# Side-chain replacements in a minibinder against a Sporolactobacillus DUF5063 protein

Target, a DUF5063 domain-containing protein from Sporolactobacillus: MSIDKSFENKAFFKVANDFCEYIEKHKLYNDLNKFRDLHKRLLIIYQAACSLVYVDSDSNPKHEAITLPIIKVKKYNYYWELFDPYHPDKPLTGSLSDDLASIYTELKMGVQLFKDNEVNEALWHWKFGFDNHWGFHTVDALRALHYVIFRELKNDSE

Starting minibinder, 66 residues: MERVDVESKDTGIRFENVDIPTDEKSGYVIASKGEDISANVPWRRIKGELNILNVDVFITVEAALR

Predicted complex (target, then binder):
């Protein structure tokens, strides 16, 4: 149990950090290859987050404000969504750039906490955010990207 | 329930009279402002003190097109 928990902690840190570095380095999403890369990376973080477990944390450490990197999505940035598929209401506007910003911010906060040796607080934020925030954005972005890759750019996707 | 007002820092939109459970350590609630604007309001309690986390605002397609 303790060995497995330590392994899981380091495993998610690596996944979250890799995603954050990807977003920091890739500022513009404007072609099929970039949409495919993004789609794959969102799948990686979502799968990893499914193994997160709740940890209790009573710390409230100071952290640096998160600086959003440049995130531009040309064409297909906006889409329509339902907030809750089990209680449908009027369609809402979604945005791939907003999804990425939300995911990045939530993951990056945990990355910073982890680097500052605030491991339980990092895990709390990642798990809490997955269940209540960035996880929803990830699912929304995955659905939108599937349509971009396989319906909007169908002739390009082969 | 603890009733509070919350503001989305990113949008400046305020949600009044949001009910936050008092018998849990953390969670989220959905707040509304009319039919077209809603928010996910995540919260946690540390040593009994309520902390409102990042408020995530959603707008209907109809309202966005106006």

The site included an aromatic helical surface of the target (Trp124, Phe128) and a region of strands and loops where hydrophobic residues (Trp80, Phe83, Pro91, Leu92) lay beside charged ones (Asp89, Lys90). The starting binder, the first running best, met it mainly through its strands and a helix near its C-terminus. All structures and outcomes described here were computed, and none was measured.

## 1. Y28V

In short, Y28V was predicted to be far worse than the running best. Binder Tyr28, on a strand, had rested against target Asn132, whereas the valine design could not be placed reliably on the target. Valine may have been too short to cover the surface reached by the aromatic ring.

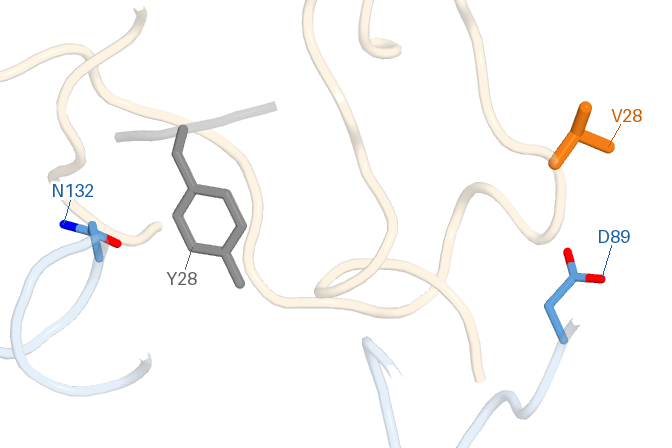
Y28V overlaid on the earlier pose, with the old side chain in gray, the new one in orange and target Asp89 and Asn132 in blue. These views use one predicted model apiece and draw its polar contacts as dashes; only those that persist from model to model count as bonds in the text.

## 2. E35D and V61P

Following E35D and V61P, the modelled complex was less stable. Binder Glu35, in a loop, had formed a salt bridge with target Lys90. Binder Val61, in the helix, had contacted target Trp80, Pro91, Leu92 and Thr93 and shared a backbone hydrogen bond with Pro91. No dependable binding mode emerged. Proline's lack of an amide hydrogen could have mattered, but the two replacements were not separated.

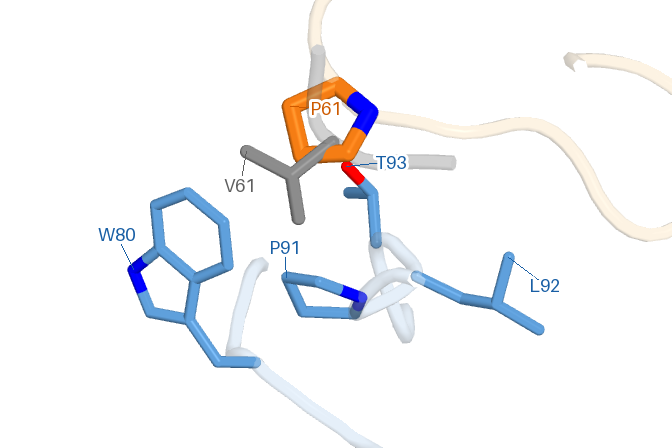
V61P with target Trp80, Pro91, Leu92 and Thr93.

## 3. L53M and E62P

Predicted binding of the design with L53M and E62P showed a loss relative to the running best. Binder Leu53, in a loop, had lain against target Trp124 and Phe128, and binder Glu62, in the helix, had paired with target Lys90. The new design's position was uncertain. Either a more flexible side chain on the aromatic surface or a proline in the helix could have been responsible.

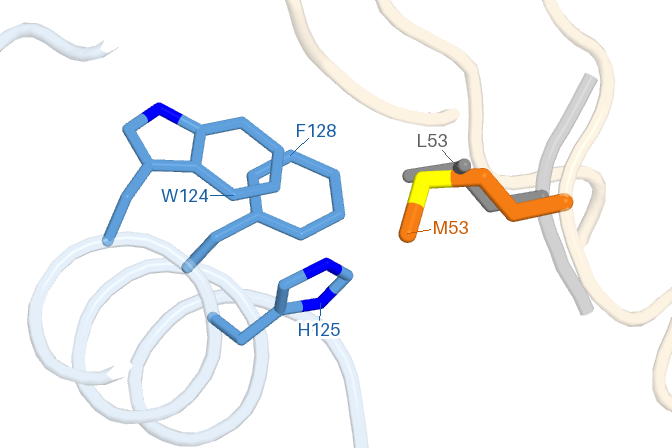
L53M with target Trp124, His125 and Phe128.

## 4. S38R

In the presence of S38R, predicted binding appeared greatly diminished. Binder Ser38, on a strand, had made no consistent contact with the target, and the arginine design had no well-defined placement. The contacts did not explain the loss.

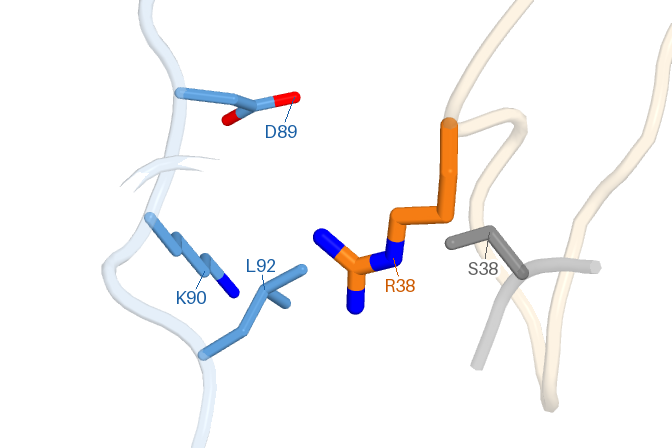
S38R overlaid on the earlier pose, with target Asp89, Lys90 and Leu92.

## 5. S26T and V61S

Taken together, S26T and V61S were computed to be far worse. Binder Ser26, on a strand, had touched target Phe128, while binder Val61 had occupied the patch around target Trp80 and Pro91. The design did not dock convincingly. A polar serine may have suited that patch poorly, although the added methyl group at position 26 could also have contributed.

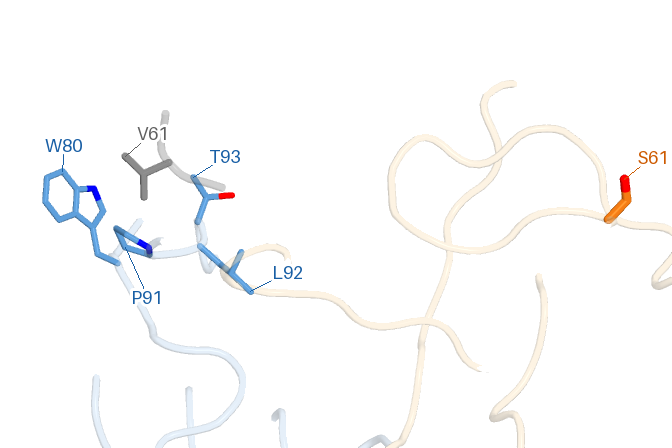
V61S overlaid on the earlier pose, with target Trp80, Pro91, Leu92 and Thr93.

## 6. V61A

Following V61A, the modelled complex was about equally stable. Binder Ala61 no longer reached target Leu92 or Thr93, but it kept the packing against Trp80 and Pro91 and the backbone hydrogen bond to Pro91. These retained interactions apparently sufficed. The running best kept its valine.

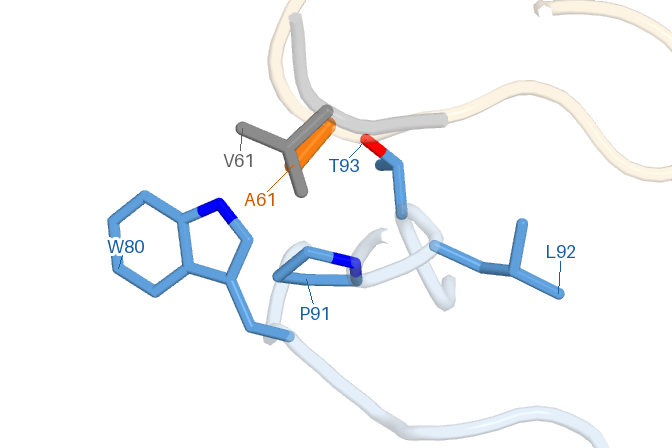
V61A with target Trp80, Pro91, Leu92 and Thr93.

## 7. I46A and V61F

For the design with I46A and V61F, the result was a large loss in predicted binding. Binder Ile46, on a strand, had leaned on target Asn60, and binder Val61 had sat close against target Trp80 and Pro91. No reliable complex was obtained. Lost packing at position 46, crowding by the ring at position 61, or both could have been the cause.

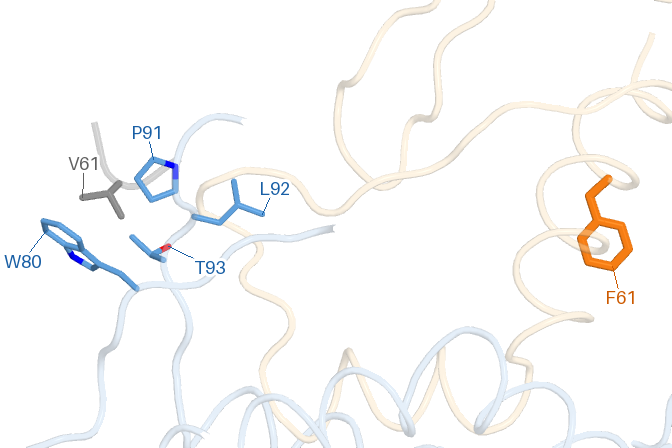
V61F overlaid on the earlier pose, with target Trp80, Pro91, Leu92 and Thr93.

## 8. K47R

With K47R present, computed binding appeared sharply diminished. Binder Lys47 lay in a loop with no persistent target contact, and arginine preserved its charge, yet the design could not be positioned with confidence. Nothing in the contacts accounted for this.

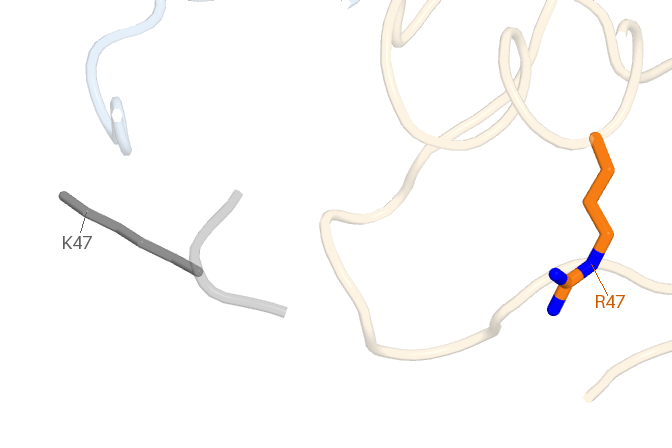
K47R overlaid on the earlier pose, with no target residue near enough to be drawn.

## 9. D36L

In a word, the prediction for D36L was worse. Binder Asp36, on a strand, had formed a salt bridge with target Lys90, which leucine only grazed. Elsewhere, binder Ser26 gained contact with target Trp124, and binder Val61 lost contact with target Thr93. Removal of the charge pair was the likeliest cause, and the starting design remained the running best.

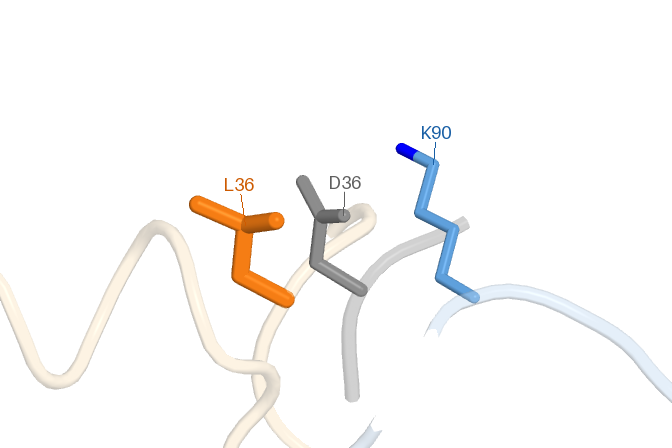
D36L with target Lys90.

## 10. E35D and N40S

Following E35D and N40S, the modelled complex was more stable. Binder Glu35 had paired with target Lys90, and binder Asn40, on a strand, had hydrogen-bonded to the backbone of target Asn132. The shorter Asp35 and Ser40 scarcely reached those partners, so the contacts did not explain the gain, and neither replacement could be credited alone. Both were carried forward in the new running best.

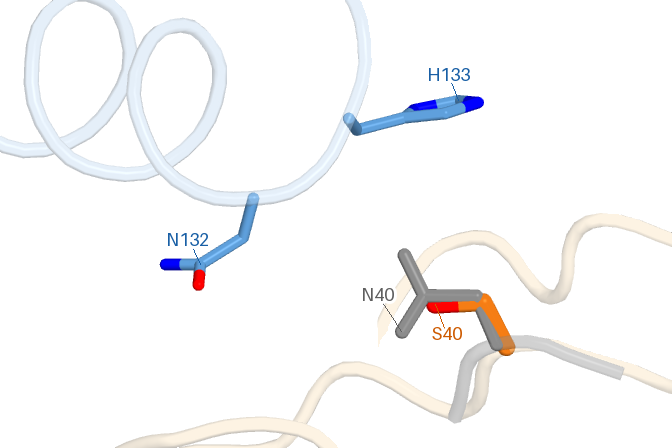
N40S with target Asn132 and His133.

## 11. F58K

Predicted binding of the F58K design fell below that of the running best. Binder Phe58, on a strand, had nestled against target Phe83 and Leu92. Lysine still touched both and added a salt bridge to target Glu81. That charge pair apparently did not compensate for losing an aromatic ring on a hydrophobic surface.

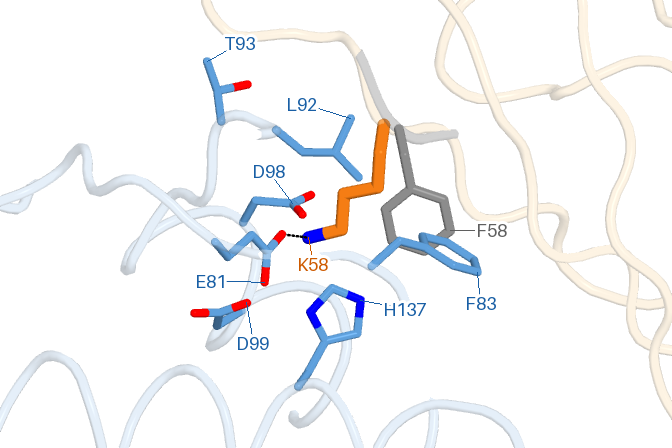
F58K with surrounding target residues, including Glu81, Phe83, Leu92 and His137.

## 12. S38R

In the presence of S38R, now alongside Asp35 and Ser40, predicted binding appeared enhanced. Where serine had made no lasting contact, binder Arg38 lay along target Phe83 and Leu92 and formed a salt bridge with Asp89. Its long chain and charged tip plausibly suited this hydrophobic patch with an acidic edge, and it was carried forward.

The same replacement had been strongly unfavorable in design 4, so its effect depended on E35D, N40S or both. Shorter side chains nearby may have given the arginine room, although the contacts did not establish this.

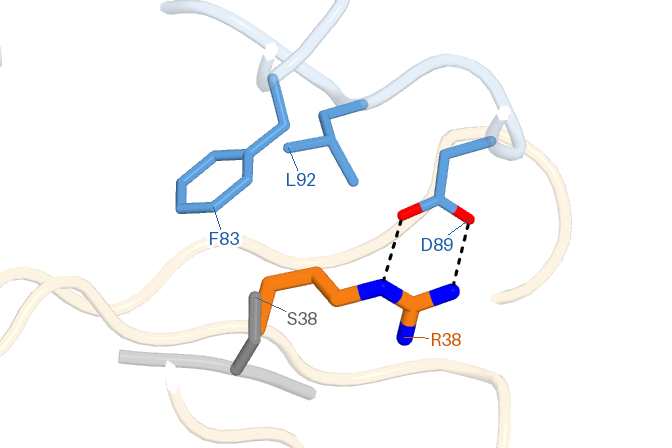
S38R with target Phe83, Asp89 and Leu92.

## 13. P42F

Put briefly, P42F was predicted to be far worse. Binder Pro42, on a strand, had fitted against target Phe128, and the phenylalanine design found no clear placement. The larger ring may have crowded this contact, or the strand may have relied on proline's restricted geometry.

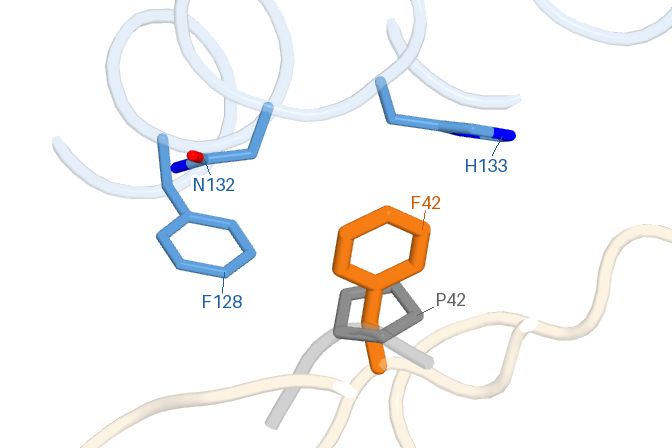
P42F with target Phe128, Asn132 and His133.

## 14. V61L

Following V61L, the modelled complex was much less stable. Binder Leu61 touched target Trp80 and Thr93 but lost valine's packing against Pro91 and Leu92 and the backbone hydrogen bond to Pro91. Binder Ile59 gained a backbone hydrogen bond to target Thr93, while binder Arg38 lost contact with target Leu92. Since alanine had been tolerated, the larger leucine probably displaced this part of the binder.

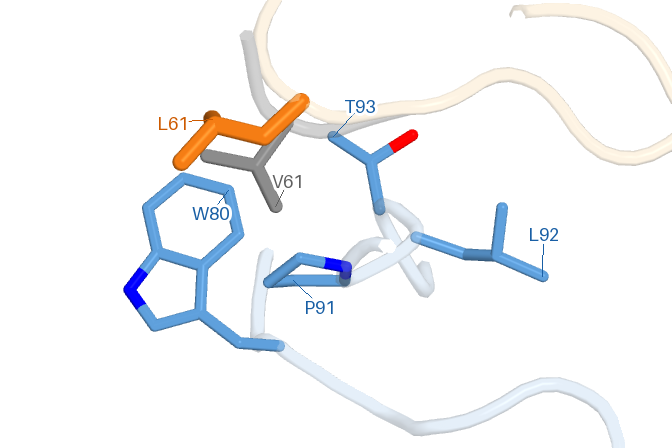
V61L with target Trp80, Pro91, Leu92 and Thr93.

## 15. S40R

For the S40R design, the result was a gain in predicted binding over the running best. Binder Ser40 had only brushed target Phe83 and Asn132, whereas Arg40 packed against Phe83 and Phe136. Binder Phe58 also gained contact with target Glu81. The arginine formed no salt bridge with the target, so its benefit probably came from covering the aromatic rings. This design became the running best.

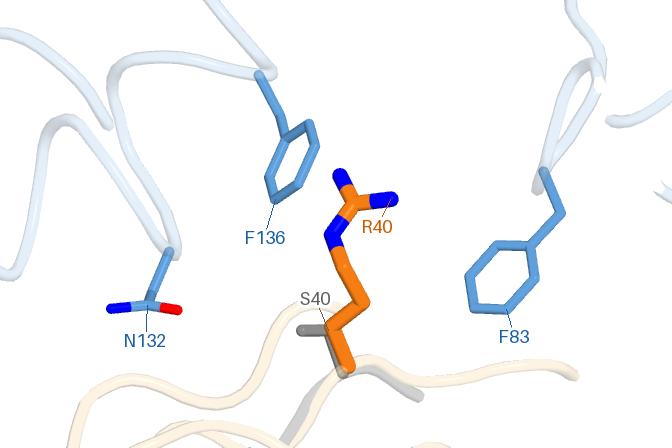
S40R with target Phe83, Asn132 and Phe136.

## 16. F58Y

With F58Y present, computed binding appeared essentially unaffected. Binder Tyr58 kept the ring's contacts with target Glu81, Phe83, Leu92 and His137 and added a hydrogen bond to His137, while binder Ser26 lost contact with target Trp124. The ring seemed to matter more than the hydroxyl, and Phe58 was retained.

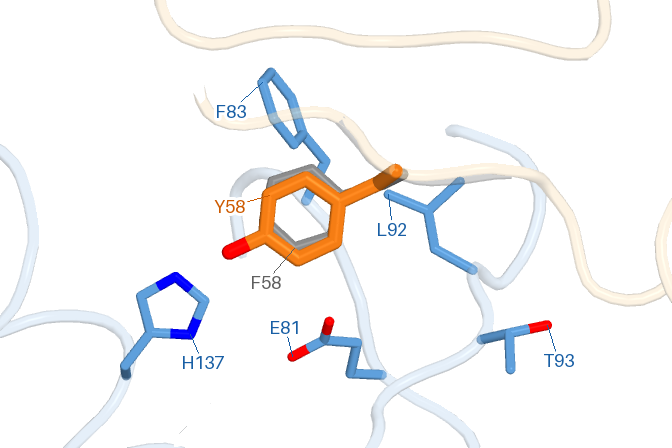
F58Y with target Glu81, Phe83, Leu92, Thr93 and His137.

## 17. R38Q

In a word, the computed outcome of R38Q was worse. Binder Gln38 still touched target Phe83 but lost arginine's contact with Leu92 and its salt bridge to Asp89. This suggested that length and positive charge were useful here, and Arg38 was kept.

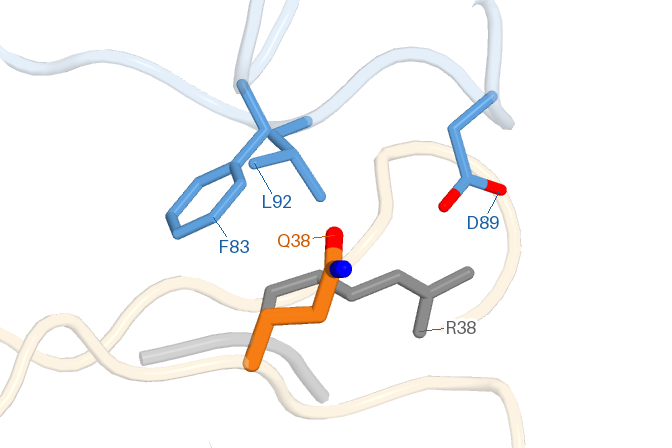
R38Q with target Phe83, Asp89 and Leu92.

## Final design and target preferences

The best design overall was design 15, which carried E35D, S38R and N40R (by way of Ser40) and was predicted to bind far better than the starting design.

Final sequence: MERVDVESKDTGIRFENVDIPTDEKSGYVIASKGDDIRARVPWRRIKGELNILNVDVFITVEAALR

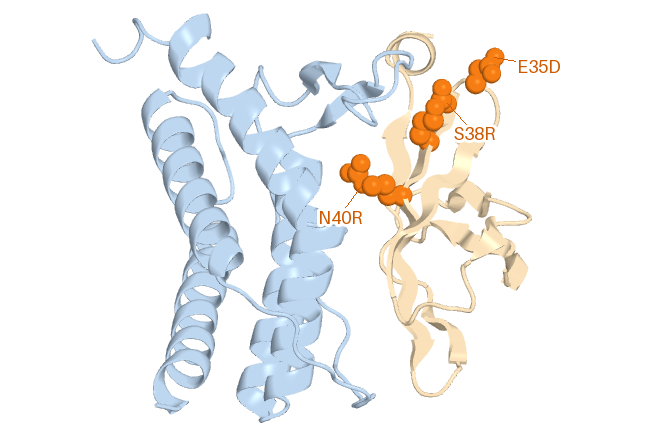
The final complex, with the target in pale blue, the binder in pale orange and the side chains that differ from the start as orange spheres.

The predictions favored a binder that covered the surface around target Phe83, Leu92 and Phe136 and paired with the charges at its edge. This meant an aromatic ring (Phe or Tyr) at binder position 58, arginines at 38 and 40, and an aspartate at 36 facing target Lys90. Binder Arg38 helped only after positions 35 and 40 had changed. At binder position 61, the predictions favored a small nonpolar side chain (Val or Ala) that preserved the backbone hydrogen bond to target Pro91. They also favored keeping binder Tyr28 and Pro42 against the target's helical surface.

The replacements to avoid, by these predictions, were leucine at binder position 36 or 61, lysine at 58, glutamine in place of Arg38, valine at 28, phenylalanine at 42 and, for unexplained reasons, arginine at 47. Proline at 61 or 62, and serine or phenylalanine at 61, were suspect but appeared only alongside other replacements. An added salt bridge or hydrogen bond did not by itself ensure better predicted binding.